Researcher: The target is acyl carrier protein from the Sinorhizobium/Ensifer group.

Target sequence: MSDHQLYLSQVADVIRELFDEYDGPITLETTARDVPQWDSLSNVRLMVLIEQELAVRFSTAEVQGFKNLGSLIDAVVKRKQN

Starting minibinder: SFRARYDAALEKLYEFRDDLTDEEVLESIIRDVKELIDEVPGPEKLMRMVEKVRREAKKSSEAALLAFADLFEGIRKAAAANQ

Co-folded model of the target and the binder:
């Protein structure tokens, strides 16, 4: 299993827990637009939970720049390698 | 605009999420939030939530963050009802 697949699985678990009414796919292309419960407030909640679960810290600039889960996972990979 | 200021306050909350026990940080965010409260119906309940944020901030940044999340949700709901 690639590192991206591992982290995506962990992030997906957090997303399923937080956005418990969402039953659609969770992939590297998933964005907040795909998930009705995912707004600016819950984005803060989600980022804090991901940081805790994966033991990483995002800057505000990084969070503002995430296009989809793929870009978030890229940031996790970068932090774990450095 | 209200939405822009709401989002900016959330960004500040996230930026300083580990420093919410610092009184200057805490009151800076509360000041921003009070301006939002002044623009929505039902400010009395929301101001009680501000006091809860202050109490939780005496415990930890994590406790304050959870209380702020409830407060921001309350403000969002009040703003939606004003529509």
């Amino acid at each position: 299993m690639s590192d991206h697949q591992l982290y995506l699985s962990q992030v997906a678990d957090v997303i399923r827990e937080l956005f418990d009414e969402y039953d659609g796919p969770i992939t590297l292309e998933t964005t907040a637009r795909d998930v009705p419960q995912w707004d600016s407030l819950s984005n803060v909640r989600l980022m804090v939970l991901i940081e805790q679960e994966l033991a990483v810290r995002f800057s505000t600039a990084e969070v503002q720049g995430f296009k989809n889960l793929g870009s978030l996972i890229d940031a996790v990979v970068k932090r774990k390698q450095n | 605009s209200f939405r822009a200021r709401y989002d900016a306050a959330l960004e500040k909350l996230y930026e300083f999420r580990d420093d919410l026990t610092d009184e200057e940080v805490l009151e800076s965010i509360i000041r921003d939030v009070k301006e939002l409260i002044d623009e929505v119906p039902g400010p009395e309940k929301l101001m009680r939530m501000v006091e809860k944020v202050r109490r939780e901030a005496k415990k930890s940044s994590e406790a304050a963050l959870l209380a702020f999340a409830d407060l921001f949700e309350g403000i969002r709901k009040a703003a939606a009802a004003n529509q």

Modeller: All structures and binding effects discussed here are inferred by computation, not measured.

Researcher: What does R17T do to the starting binder?

Modeller: Predicted affinity decreases sharply. Binder Arg17, in a loop, forms a salt bridge with target Glu51 and hydrogen-bonds to the backbone of target Phe58, despite the nearby positive charge of target Arg57. Threonine is uncharged and probably too short to substitute, and the variant cannot be placed reliably.

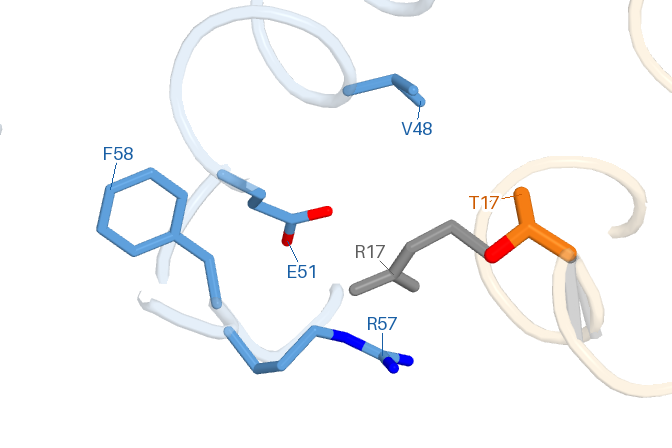
R17T overlaid on the earlier pose, with the old side chain gray, the new one orange, and target Val48, Glu51, Arg57 and Phe58 blue. Here and below, any dashes link polar atoms that lie close in one sampled model; the text follows the consensus of the predictions, so the two can differ.

Researcher: And L65E, in helix 4?

Modeller: Predicted binding is much weaker. Binder Leu65 rests against target Val48, a nonpolar spot likely to suit a charge poorly. No dependable pose emerges for the variant.

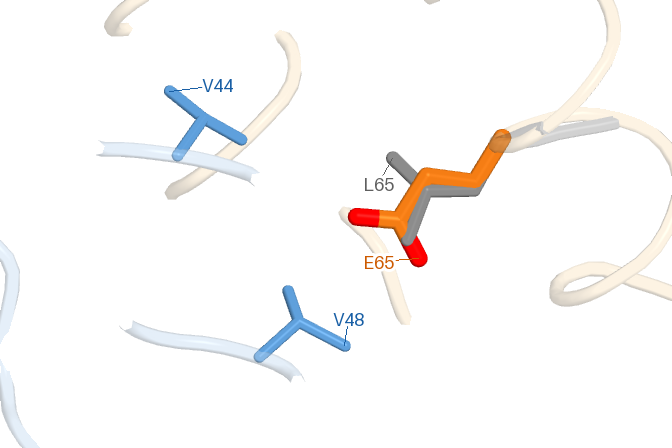
L65E overlaid on the earlier pose, beside target Val44 and Val48.

Researcher: What about Y6L/L10F, in helix 1?

Modeller: Computed binding goes far down. In the starting binder, Tyr6 grazes target Ser40 and Leu41, while Leu10 packs against both and target Val44. With the new pose uncertain, neither mutation can be singled out.

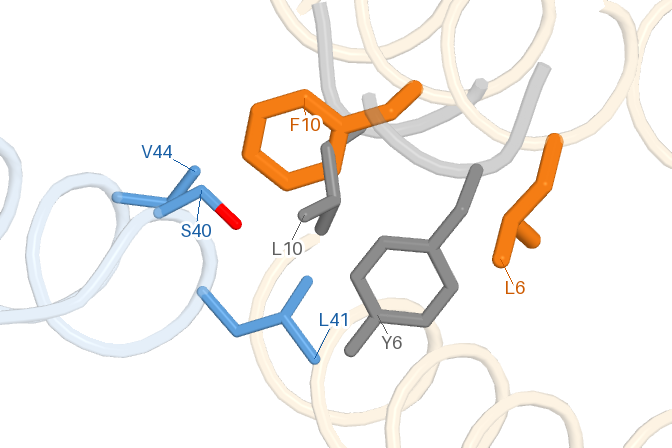
Y6L/L10F near target Ser40, Leu41 and Val44.

Researcher: How does E11L fare, in the same helix?

Modeller: Predicted binding is improved, making this the running best. Binder Glu11 hydrogen-bonds to target Gln64, whereas leucine lies against target Thr60 and Gln64. That packing seems to outweigh losing both the hydrogen bond and a salt bridge from binder Asp70 to target Arg45.

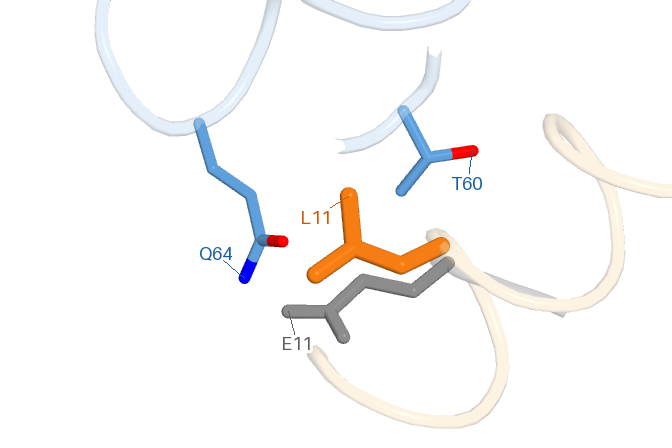
E11L beside target Thr60 and Gln64.

Researcher: With Leu11 kept, what does L65K/F72W do?

Modeller: It is a far poorer predicted binder. In helix 4, Trp72 meets target Leu41 as phenylalanine does, but Lys65 gives up the contact with target Val48. Binder Arg17 also loses its backbone bond to target Phe58 and settles against target Arg57. Losing Leu65 is a plausible cause, given L65E, though tryptophan may contribute.

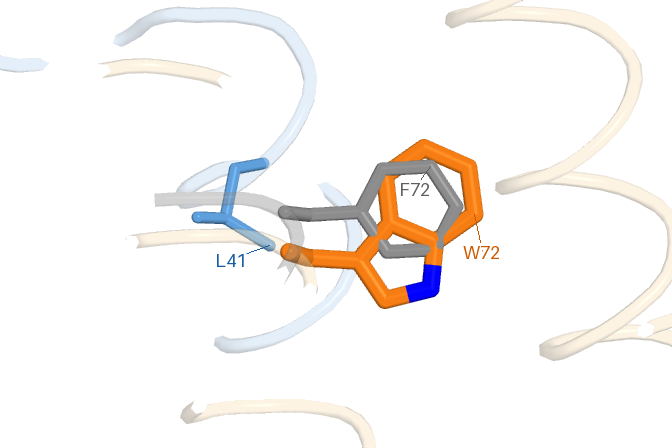
F72W beside target Leu41.

Researcher: And R3T/L11N, in helix 1?

Modeller: Predicted binding is reduced. Binder Thr3 lacks arginine's faint contact with target Ser40, and binder Asn11 retains target Thr60 but not Gln64. Either loss could matter.

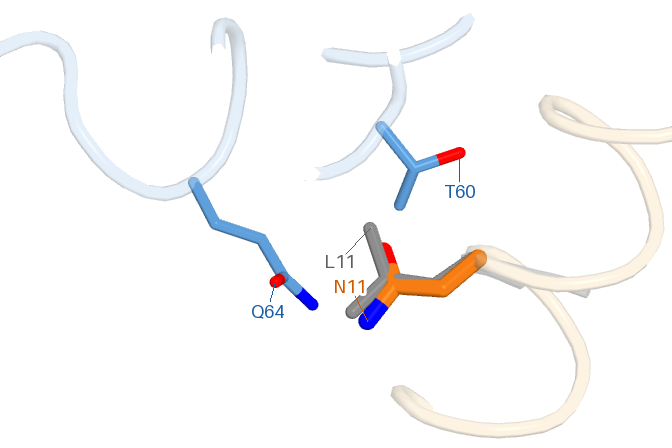
L11N near target Thr60 and Gln64.

Researcher: What happens with L10I?

Modeller: Predicted affinity decreases greatly. Isoleucine touches target Ser40, Leu41 and Val44 just as leucine does, so the contacts don't explain it. Branching closer to the backbone may fit less well.

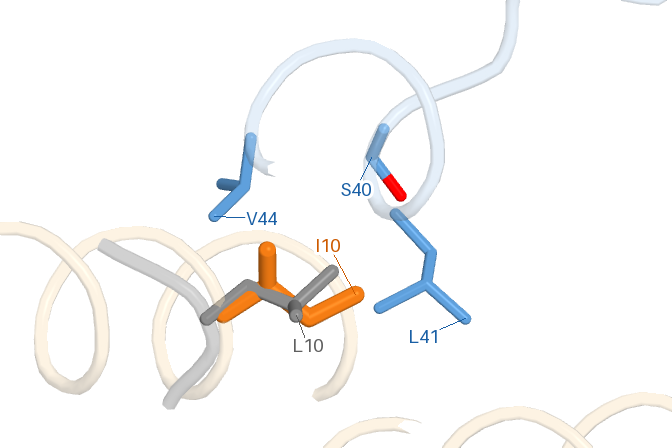
L10I with target Ser40, Leu41 and Val44.

Researcher: What about R17F?

Modeller: Computed binding goes down steeply. Phenylalanine reaches target Val48 but cannot reproduce arginine's bonds to target Glu51 and the Phe58 backbone. Together with R17T, this suggests that those polar interactions matter more than bulk.

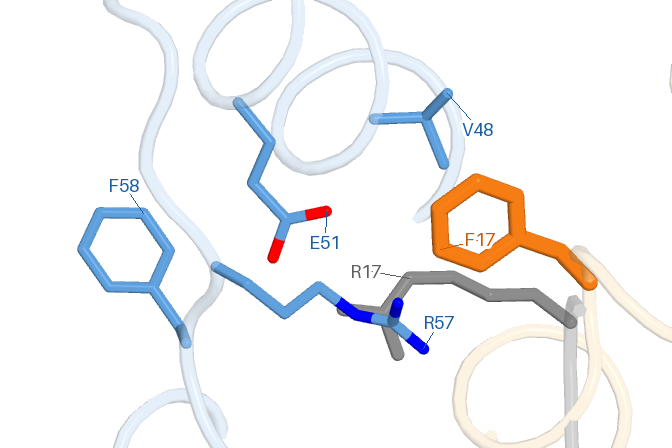
R17F among target Val48, Glu51, Arg57 and Phe58.

Researcher: How does L11Y/R76N compare?

Modeller: Predicted binding is stronger, and both mutations join the running best. Binder Tyr11 keeps the contacts with target Thr60 and Gln64, adds target Val44 and hydrogen-bonds to target Asn43. In helix 4, residue 76 only skims target Asp39 before and after. Tyrosine's ring and hydroxyl offer a plausible explanation, but neither mutation is assessed alone.

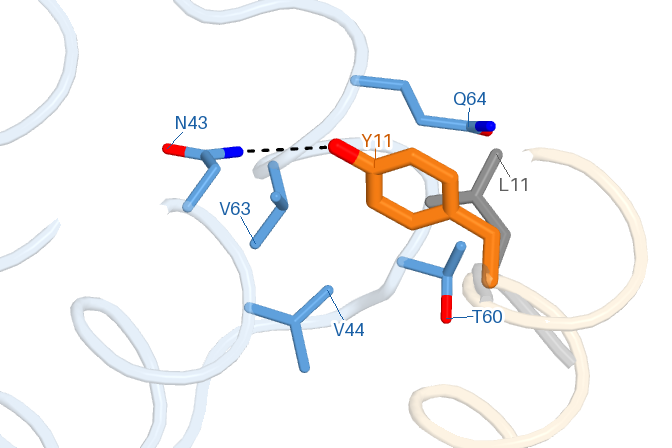
L11Y among target Asn43, Val44, Thr60, Val63 and Gln64.

Researcher: And E62R, in helix 4?

Modeller: Predicted binding is essentially unchanged. Binder Glu62 has no stable partner on the target, while arginine hydrogen-bonds to target Gln52. The bond brings no evident gain, so Glu62 stays.

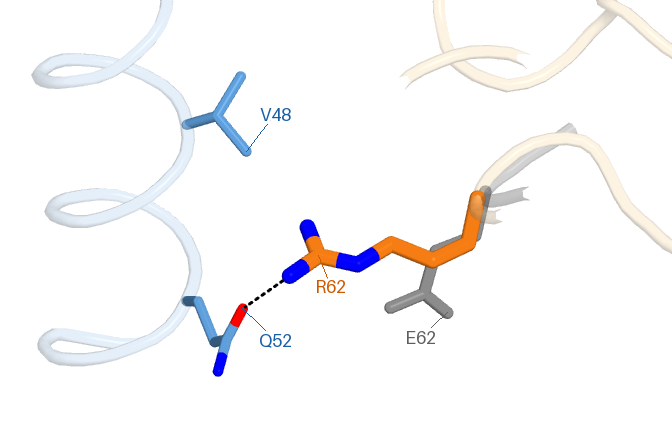
E62R near target Val48 and Gln52.

Researcher: What does Y14R do in helix 1?

Modeller: It makes a poorer predicted binder. Binder Tyr14 nestles among target Val44, Met47, Val48, Glu51, Thr60 and Val63, hydrogen-bonding to that glutamate. Arginine instead meets target Ser40 and Val44, and the pose shifts. New packing appears elsewhere, but binder Asp7 and Tyr11 lose their hydrogen bonds. This largely nonpolar pocket seems to prefer the ring.

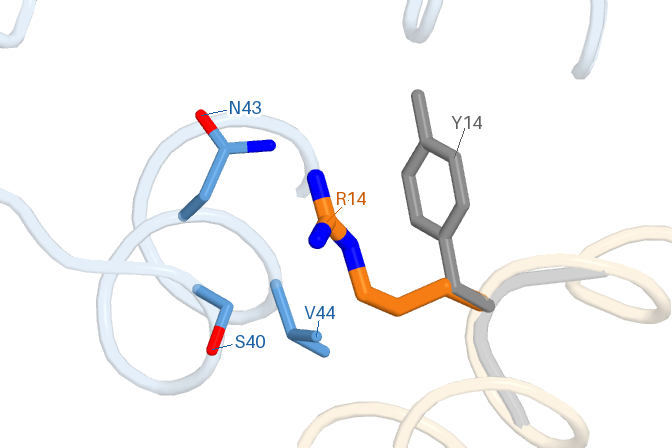
Y14R with the old binder overlaid on the new pose, near target Ser40, Asn43 and Val44.

Researcher: And Y6M?

Modeller: Predicted binding is greatly reduced. Methionine loses tyrosine's light touch on target Ser40 and Leu41, and binder Leu10 and Tyr11 both lose contact with target Val44. Binder Tyr6 may therefore help position its neighbours.

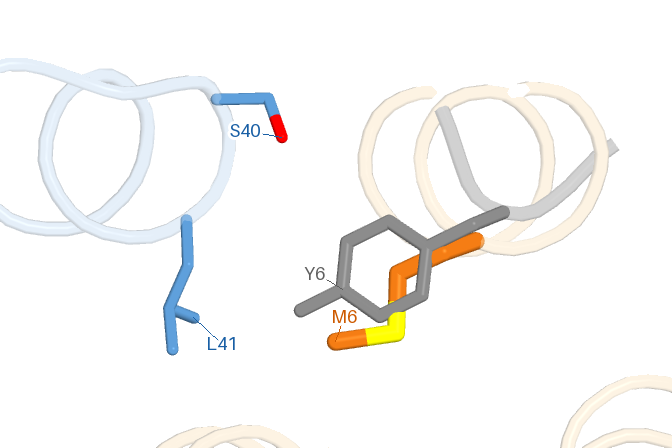
Y6M near target Ser40 and Leu41.

Researcher: What about E62D?

Modeller: Computed binding stays about level, and the running best stands. Neither acidic side chain engages the target consistently here.

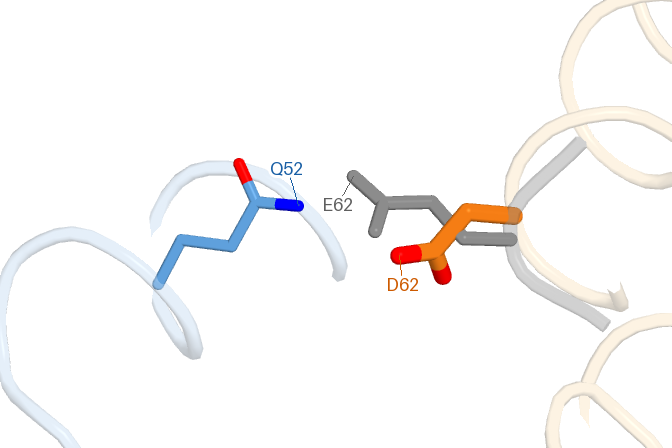
E62D near target Gln52.

Researcher: How does A69L fare, in helix 4?

Modeller: Predicted affinity increases, giving a new running best. Binder Ala69 hardly reaches target Leu41 and Arg45, whereas leucine packs against that arginine and shares a backbone hydrogen bond with it. Binder Glu62 also gains a hydrogen bond to target Gln52. The larger side chain probably fills space along the arginine's nonpolar stem.

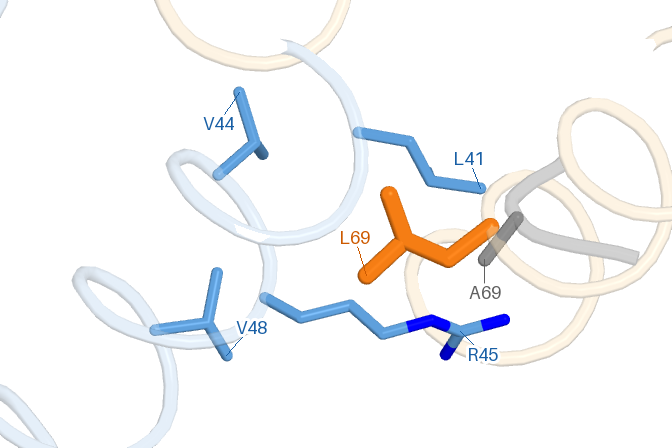
A69L among target Leu41, Val44, Arg45 and Val48.

Researcher: From there, what does E62D/L69K do?

Modeller: Predicted binding is far weaker. Binder Lys69 still lies against target Arg45 but brings like charges together, and binder Asp70 loses the salt bridge it has regained with that arginine. Binder Asp62 lacks the bond to target Gln52. Repulsion is a likely cause, although the neutral E62D result comes from a design without that bond to lose.

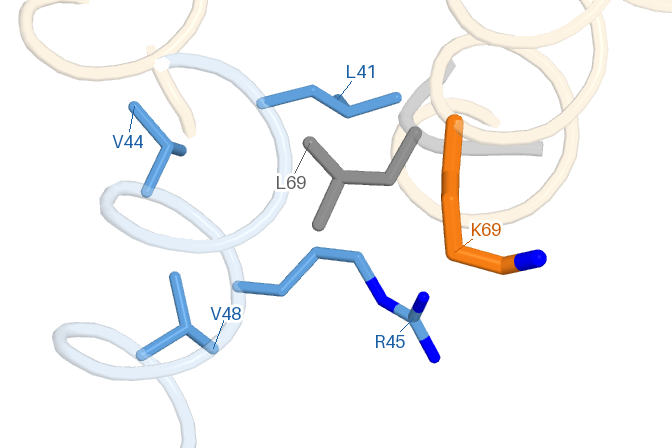
L69K among target Leu41, Val44, Arg45 and Val48.

Researcher: And R5K/E62R?

Modeller: Predicted affinity is about the same, so neither is kept. Binder position 5, in helix 1, makes no lasting target contact either way, and Arg62 preserves the hydrogen bond to target Gln52, whose amide can partner either charge.

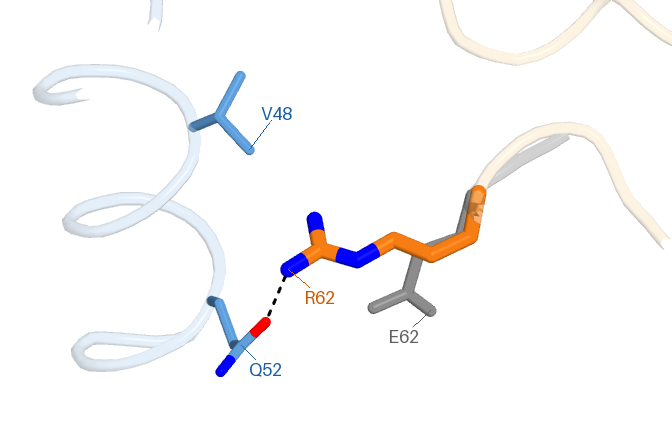
E62R beside target Val48 and Gln52.

Researcher: What happens with Y6H?

Modeller: Predicted binding is roughly unchanged, and Tyr6 stays. Histidine brushes target Ser40, though no longer Leu41. Since methionine fares badly, as does the variant containing Y6L, an aromatic ring may be what counts here.

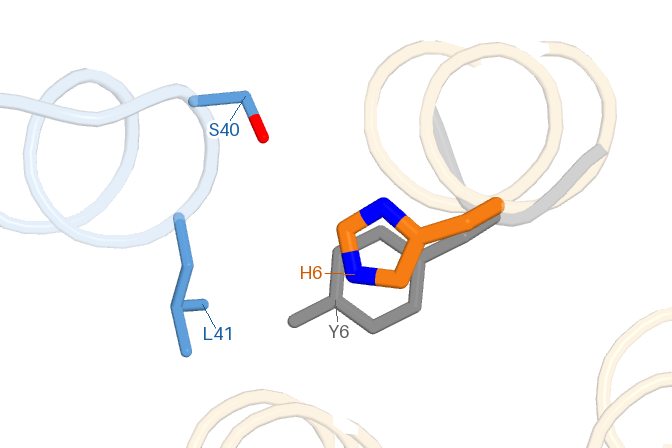
Y6H near target Ser40 and Leu41.

Researcher: What about D7Q/E73V, in helices 1 and 4?

Modeller: Computed binding goes down markedly. Binder Gln7 touches target Ser40 without aspartate's hydrogen bond. Binder Val73 keeps contact with target Leu41 but cannot form glutamate's salt bridge to target Arg45. That arginine also loses its bonds with binder Leu69 and Asp70, and binder Phe72 leaves target Leu41. The two mutations' effects cannot be separated.

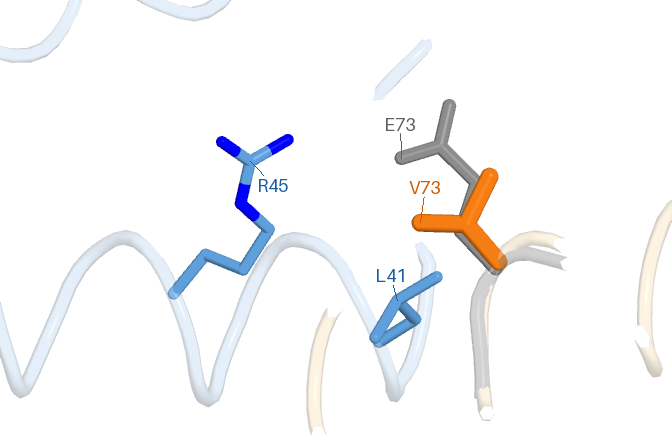
E73V beside target Leu41 and Arg45.

Researcher: And S28E/L69A?

Modeller: Predicted binding is weaker. Binder position 28, in helix 2, has no steady partner on the target in either form, while Ala69 surrenders the packing and backbone bond with target Arg45. Reversing A69L probably explains the decline.

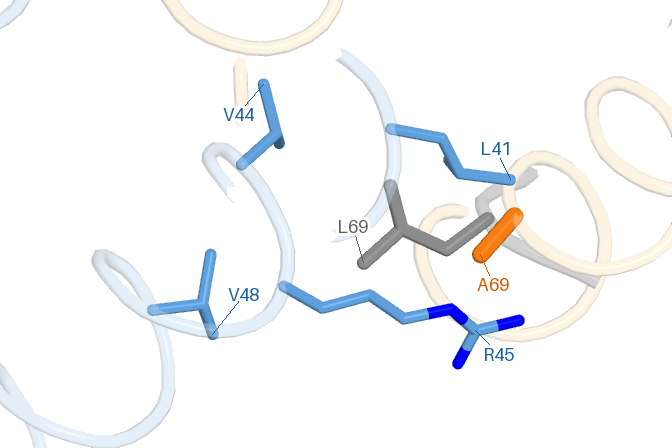
L69A among target Leu41, Val44, Arg45 and Val48.

Researcher: Which design ranks highest overall?

Modeller: The one carrying E11Y/A69L/R76N relative to the start. Its predicted binding is much stronger, and its interface is modelled with confidence.

Its sequence: SFRARYDAALYKLYEFRDDLTDEEVLESIIRDVKELIDEVPGPEKLMRMVEKVRREAKKSSEAALLAFLDLFEGINKAAAANQ

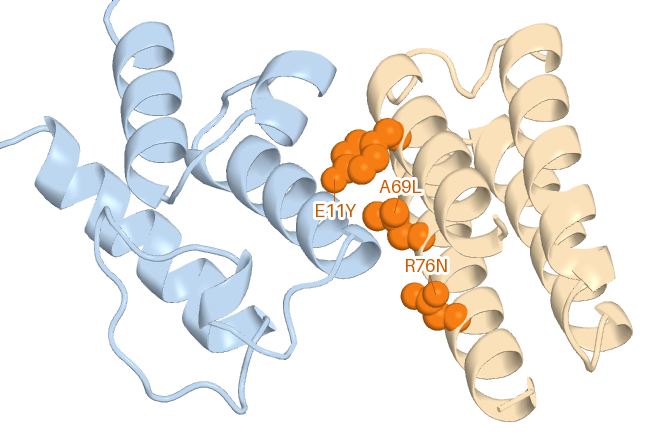
The final complex, with the target pale blue, the binder pale orange and the side chains of E11Y/A69L/R76N as orange spheres.

Researcher: What does this target want from a binder?

Modeller: The predictions favor nonpolar cover over target Leu41, Val44 and Val48, supplied by binder Leu10, Tyr14, Leu65 and Phe72. Tyrosine suits binder positions 11 and 14, where it both packs and hydrogen-bonds, and position 6 appears to need a ring despite its slight contact.

Around that core, they favor binder Arg17 for target Glu51 and the Phe58 backbone, and binder Leu69 against target Arg45, with acidic partners at binder positions 70 and 73. Binder Asp7 and Asp18 bond to target Ser40 and Arg57 respectively, though their individual worth is untested. Binder position 62 tolerates either charge.

The changes to avoid in the binder are a charge at 65, a positive charge at 14 or probably 69, isoleucine at 10, and loss of the polar bonds at 17.